# Nanobody design against a DUF6894 protein

The target is the DUF6894 domain-containing protein from Rhizobium rosettiformans.

Target sequence: MFYFDIRTEVCTIPDVEGIFMPTADHAIREAQLAARDMVIEAIMRETAIDGTTIEVRDEAGNIVEAVPLTSVIKFGHPHSASGT

Starting nanobody, numbered sequentially along the chain: QVQLQESGGGLVQPGGSLRLSCAASGSPSFHIKRGWYRQAPGKQREQVATISVFGKINYADSVKGRFTISRDNAKNTVYLQMNSLKPEDTAVYYCNAQYITGDGSAGESWGQGTQVTVSS

Predicted complex (target, then binder):
């Protein structure tokens, strides 16, 4: 059982119900997929996403991973767009 | 502010089916959880079905196996497929959305409701 809290700069939305997932790696991947969906929607709406993080907790309450929404965005290397 | 518009309600015979739709529009946001609630006359509103951005789906016990919630992200729309309808499913059905606004605040919106009536 894993819990997916959403933290922003002004609030935290706790996951009180949780979701059964077989492993922490499954839970982390699900958080990353959800973050990608949130980023896509925010881009389409032209809204900021910095300061928002998904916190994956286990049954003991330990944070097993923090997934900032910005972490799922890939940028090119410096100067890569012009010829590398 | 997100605006929600329900459609697909109506009158149906027992054992029949209906599909409700909830289209979202309005202020910039991203969604966390979408759902359907219902209220019959003289009763409290109850949760029917919810779907989260993390893929968690919940149903009320009274509708499990008969109702299916789904979403289409491209259309920004959530559906409720209602099969094997019973007279006790008669209610106004409301869609709900929970989301994050551009300033990081939590937001919640409700639709106006659509009437579902199951009777012979």

All structures here are computer models, and every effect on binding is predicted from them, not measured.

## The CDR loops and the target's charged residues

How would Pro28Val, Ser29Leu and Lys56Arg change the binder's engagement with the target? They weaken predicted engagement, so the starting design remains the current lead. In CDR2, Arg56 keeps lysine's hydrogen bond to the target's Gly18 backbone and adds salt bridges to its Asp15 and Glu17. In CDR1, Val28 still touches target Arg45, and Leu29 settles against target Thr47. However, binder Phe30 and His31 each lose an interaction with target Glu41, which may outweigh these gains.

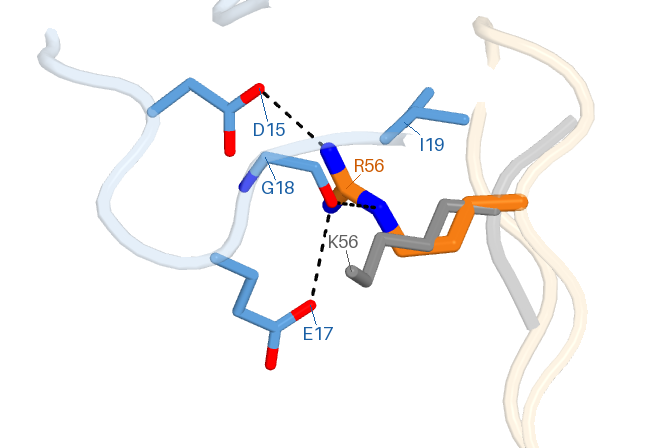
Lys56Arg, with the old side chain gray, the new one orange, and target Asp15, Glu17, Gly18 and Ile19 blue. In every panel, a dashed line is a polar contact in that particular model; only those that persist from model to model count as bonds in the text.

Do His31Arg and Gly102Gln leave the target bound more firmly than the current lead does? No, less firmly, by prediction. Arg31 replaces histidine's side-chain hydrogen bond to target Glu41 with a salt bridge, but also brings positive charge close to target Arg45. That repulsion may cost more than is gained, even with Gln102 in CDR3 newly reaching target Thr47.

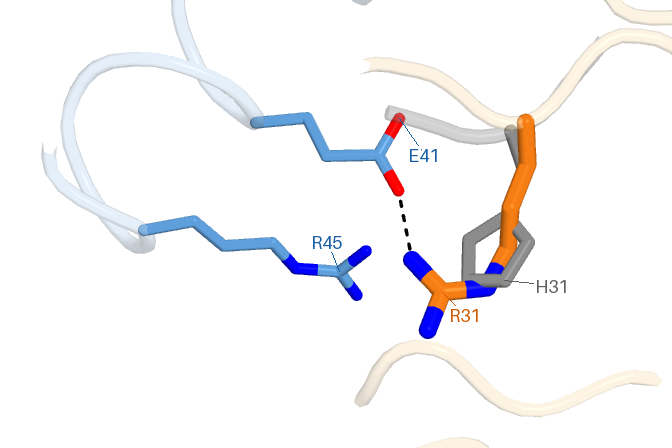
His31Arg beside target Glu41 and Arg45.

Does Ser105Trp render the binder less effective at binding the target? Yes, this mutant is predicted to be less effective. Serine only grazes target Val10, whereas tryptophan rests against it, and new salt bridges appear elsewhere. These contacts do not explain the decline.

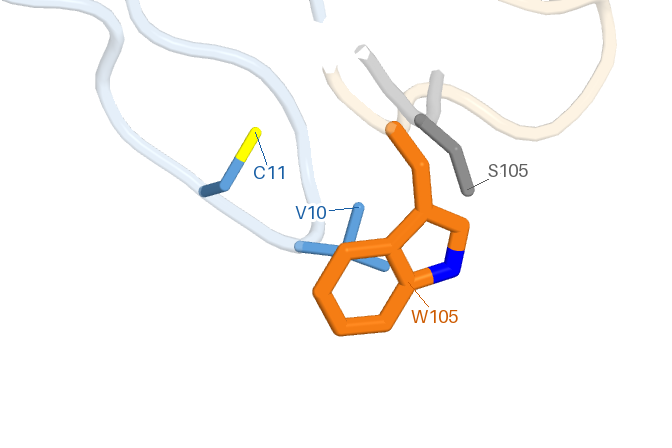
Ser105Trp beside target Val10 and Cys11.

## The hydrophobic strands and their surroundings

How would Gly26Leu, Ile100Asn and Gly104Asp affect engagement? They greatly weaken it in the model, which finds no reliable placement for the binder. In the current lead, Gly26 skims target Arg45, Ile100 lies against target Thr8 and Ile13, and the Gly104 backbone hydrogen-bonds to that threonine. Losing a nonpolar contact or glycine's flexibility could be responsible, but the effects cannot be separated.

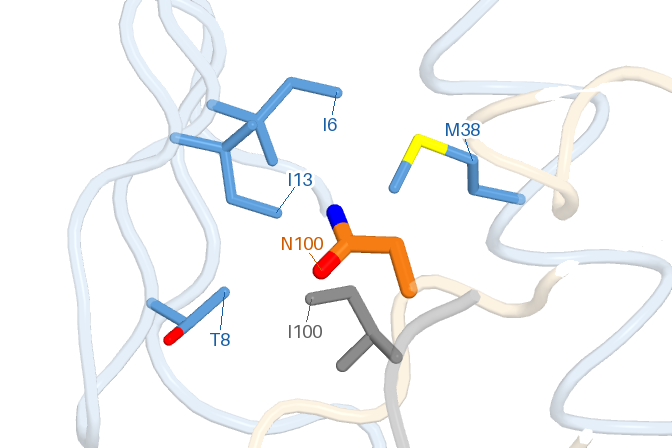
Ile100Asn with target Ile6, Thr8, Ile13 and Met38.

Is the target held more firmly with Phe54Lys and Ser105Leu? No, the predicted hold is far weaker, and no dependable binding arrangement emerges. Binder Ser105 has little contact to lose, but Phe54 normally sits among target Phe4, Ile6, Ala34 and Ile54. A charged lysine probably suits this hydrophobic pocket poorly.

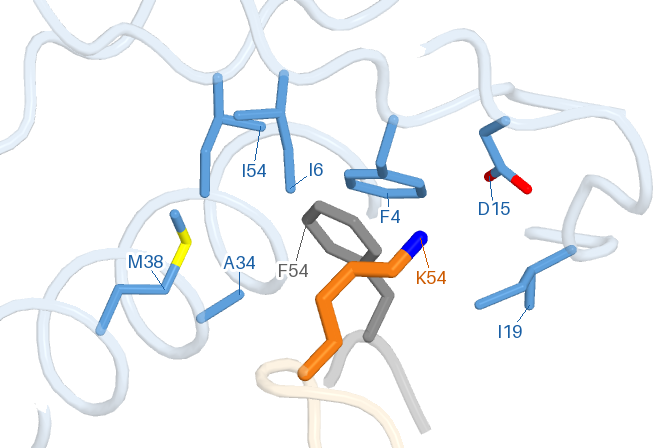
Lysine replacing binder Phe54, with target residues including Phe4, Ile6, Ala34 and Ile54.

Do Gly55His and Ala106Pro make the binder less effective? No, it is predicted to be more effective, and this mutant becomes the current lead. His55 hydrogen-bonds to target Glu30, where glycine has no lasting contact. Pro106 meets target Cys11, whereas alanine meets Ile13. The added bond, a stiffer CDR3 or both may account for the gain.

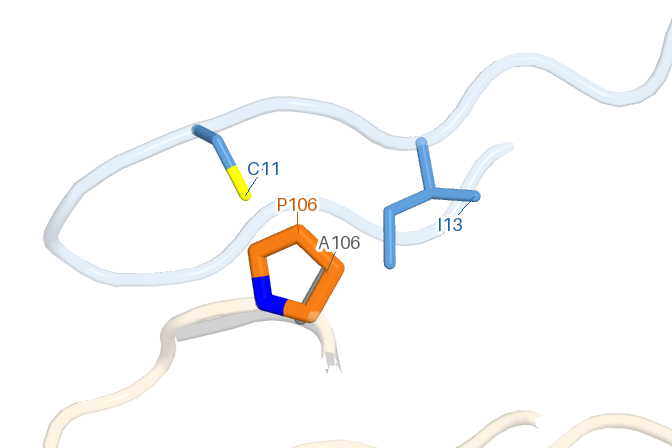
Ala106Pro beside target Cys11 and Ile13.

What would Ile32Gly do to engagement? It sharply weakens predicted engagement. Isoleucine rests against target Ile6, a contact glycine cannot maintain. Nearby, binder Ser29, Phe30 and His31 lose interactions with target Ala42, Leu69 and Glu41, respectively. This lone substitution suggests that Ile32 both covers a hydrophobic spot and holds CDR1 in shape.

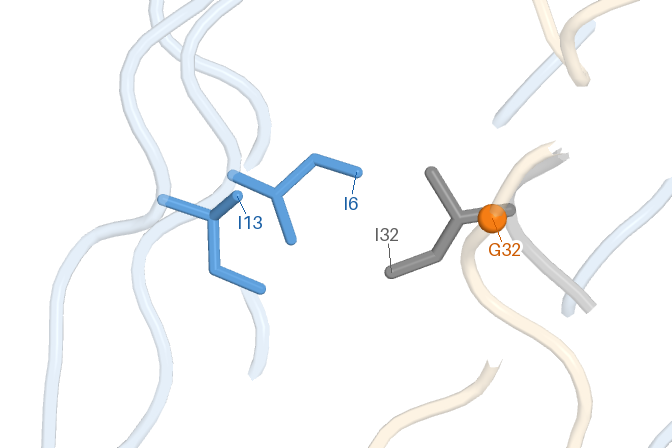
Ile32Gly with target Ile6 and Ile13.

## CDR1 and CDR2 along the helical face

Do Phe30Trp and Ser105Asp leave the target bound more firmly? No, about as firmly in the model, and neither is kept. Trp30 retains phenylalanine's contacts with target Met38, Glu41, Thr52 and Leu69 and adds Ala42, while Asp105, like serine, hardly reaches target Val10. Binder Ser29 and His31 lose hydrogen bonds, perhaps offsetting the larger ring's extra contact.

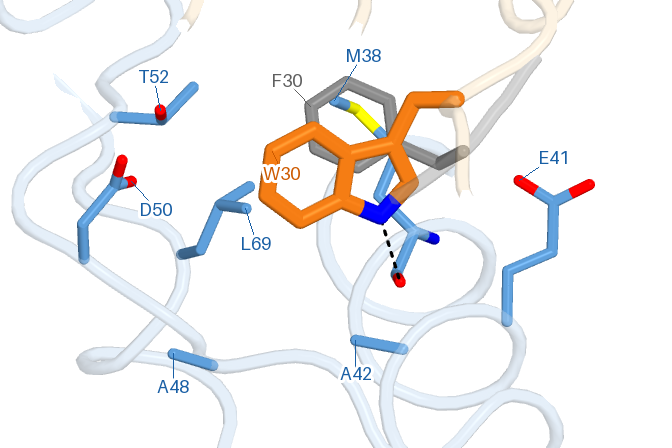
Phe30Trp with target residues including Met38, Glu41, Ala42, Thr52 and Leu69.

Do Phe54Tyr, Lys56Val and Asp103Asn render the binder less effective? Yes, predicted binding declines. Tyr54 gains a hydrogen bond to the backbone of target Phe4 and touches Ile19, but loses the target's Ile6 and Glu30. Val56 still touches target Ile19 but lacks lysine's bond to the Gly18 backbone. Binder position 103 remains peripheral, so the CDR2 substitutions are the likelier cause.

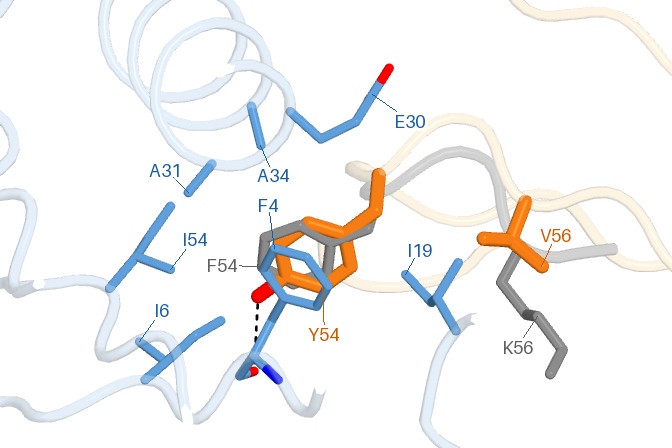
Phe54Tyr and Lys56Val with target residues including Phe4, Ile6, Ile19 and Ala34.

How would Phe30His change engagement? It strengthens predicted engagement and joins His55 and Pro106 in the current lead. Histidine keeps the contacts with target Met38 and Leu69, gives up Glu41 and Thr52, and hydrogen-bonds to target Asp50. A compact polar ring seems to suit this boundary between nonpolar and acidic surface.

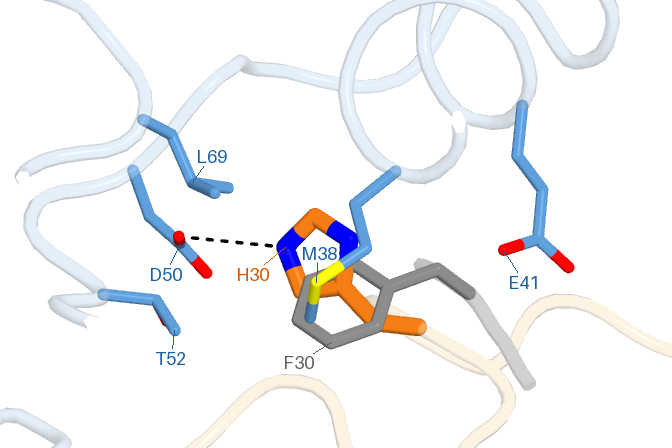
Phe30His with target Met38, Glu41, Asp50, Thr52 and Leu69.

Do His30Tyr, Phe54Leu and Ser105Met give a firmer hold than the current lead has? No, the computed hold is much weaker. Tyr30 hydrogen-bonds to the backbone of target Ala48 and Asp50, replacing histidine's bond to the Asp50 side chain, and Met105 leans on target Val10. Leu54 trades target Ile6 and Ile54 for Ile19 and Glu30, while binder His55 loses its bond to that glutamate. Poorer filling of the pocket may be part of the cost.

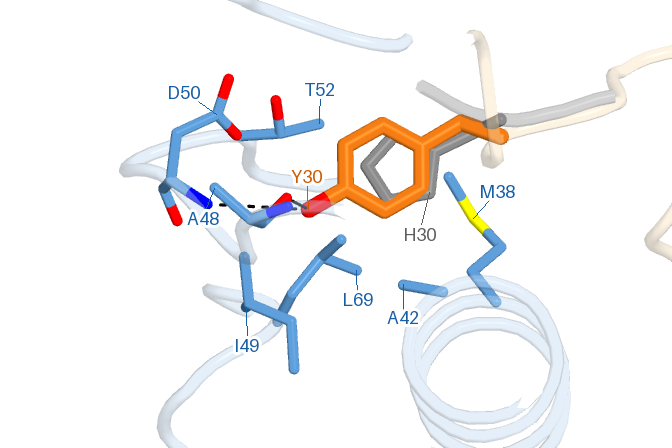
His30Tyr with target residues including Met38, Ala48, Asp50 and Leu69.

Is the binder less effective with Ser29Arg, Phe54His and Lys56Arg? Yes, far less effective, by prediction. Arg29 forms salt bridges to target Glu9 and Asp50, where serine scarcely makes contact. But His54 loses all four hydrophobic partners and touches only target Glu30. Arg56 keeps target Ile19 while losing lysine's links to Glu17 and Gly18. New charge pairs apparently cannot make up for a disrupted CDR2.

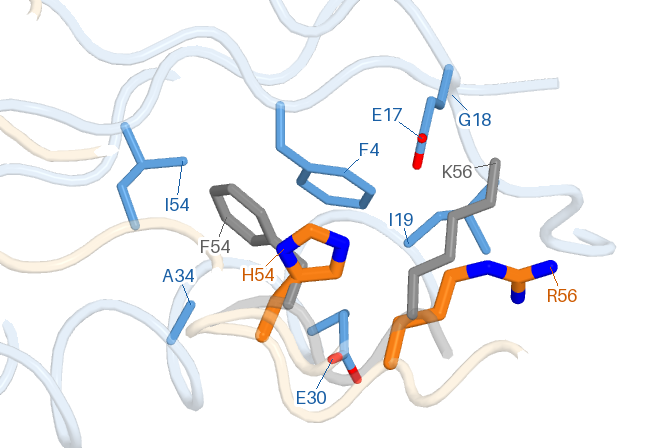
Phe54His and Lys56Arg with target residues including Phe4, Glu17, Ile19 and Glu30.

How would Val53Arg and Lys56His alter engagement? They weaken it greatly in the model. Arg53 keeps valine's contacts with target Ala34 and Met38 and pairs with Glu41, but binder His31 loses its hold on that glutamate. His56 preserves the bond to target Gly18 but not the salt bridge to Glu17. Competition for Glu41 and the lost charge could both contribute.

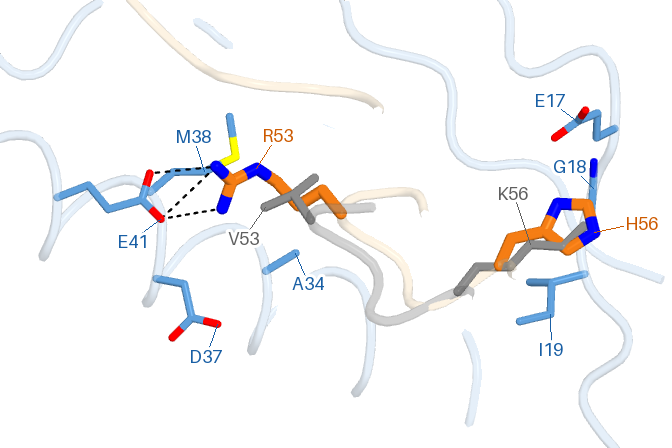
Val53Arg and Lys56His with target residues including Glu17, Gly18, Ala34, Met38 and Glu41.

Is the target bound more firmly with His30Thr, Phe54Pro and Lys56Gly? No, it is predicted to be bound far less firmly. Thr30 exchanges histidine's partners for target Glu41 and Thr47. Pro54 retains only target Phe4 in the pocket, and Gly56 makes no persistent contact. These smaller residues probably leave too much of the site uncovered.

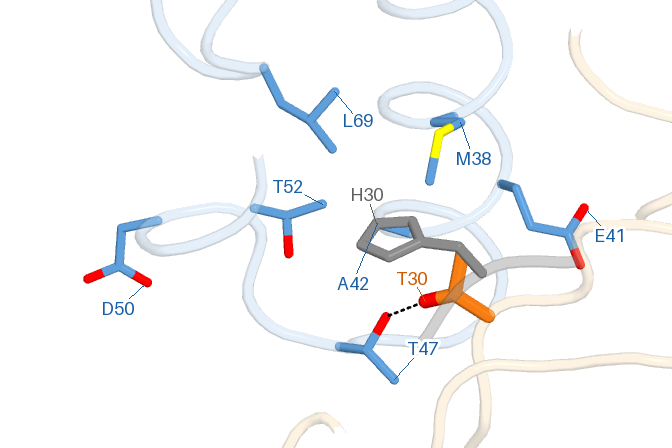
His30Thr with target residues including Met38, Glu41, Thr47 and Asp50.

## The rim of the interface

Do Pro28Phe, His31Ile and Ser105Trp render the binder less effective? No, it is modelled as more effective, and all three enter the current lead. Where proline has no stable contact, Phe28 lies against target Arg45 and hydrogen-bonds to it through its own backbone. Trp105 covers target Val10 and Cys11. Ile31 largely relinquishes target Glu41, which binder Asn73 in the framework now touches. Since Ser105Trp alone harms the starting design, any benefit from it seems to depend on other substitutions.

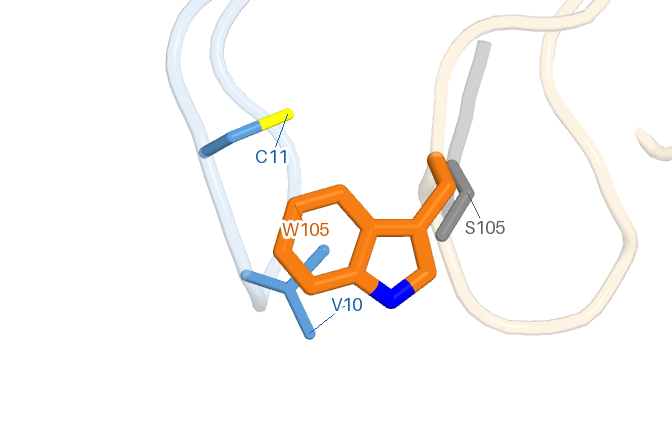
Ser105Trp in this mutant, beside target Val10 and Cys11.

How would Asn58Thr, Gln98Ser and Asp103Ser change engagement? They leave predicted engagement about the same and are not kept. Thr58 loses asparagine's hydrogen bond to target Glu17, suggesting that this bond is dispensable. Binder position 98 has no regular partner before or after, and position 103 still only brushes target Val10.

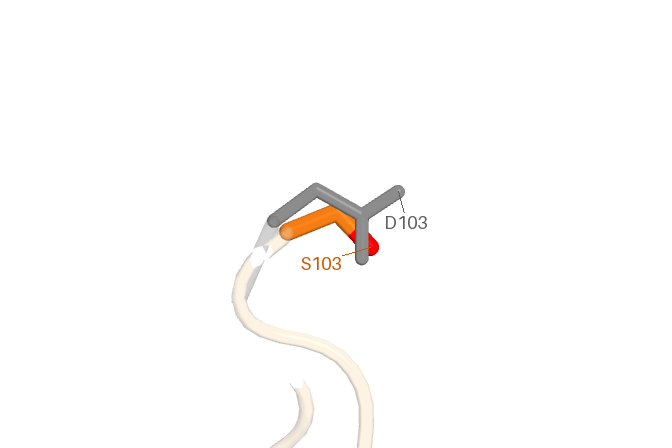
Asp103Ser, with no target residue near enough to be drawn.

## The whole interface

The best design carries Pro28Phe, Phe30His, His31Ile, Gly55His, Ser105Trp and Ala106Pro. It has a confidently modelled interface and is predicted to bind far better than the start.

Final sequence: QVQLQESGGGLVQPGGSLRLSCAASGSFSHIIKRGWYRQAPGKQREQVATISVFHKINYADSVKGRFTISRDNAKNTVYLQMNSLKPEDTAVYYCNAQYITGDGWPGESWGQGTQVTVSS

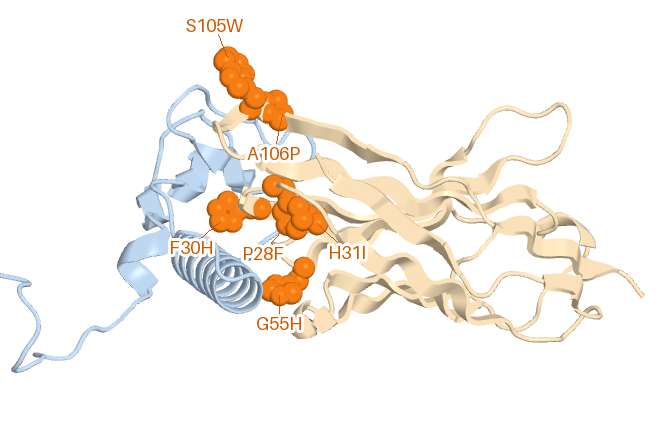
The final complex, with the target pale blue, the binder pale orange and the substituted side chains as orange spheres.

The predictions favor a hydrophobic center: binder Ile32 on target Ile6, binder Val53 on target Ala34 and Met38, and binder Phe54 among target Phe4, Ile6, Ala34 and Ile54. The evidence is most direct for Ile32. Every mutant replacing Phe54 fares worse, though each also carries other substitutions.

Around that center, they favor polar binder side chains facing target acids: His30 at Asp50, His55 at Glu30 and Asp37, and Lys56 at Glu17. Only His30 has its benefit isolated. In CDR3, the best design keeps Ile100 and Gly104 against target Thr8. At the rim, it sets the rings of Phe28, Trp105 and Pro106 against target Arg45, Val10 and Ile13, respectively, although none earns credit alone.

The predictions argue against removing the side chain at binder position 32, putting a polar or smaller residue at 54, or giving up established contacts for extra salt bridges.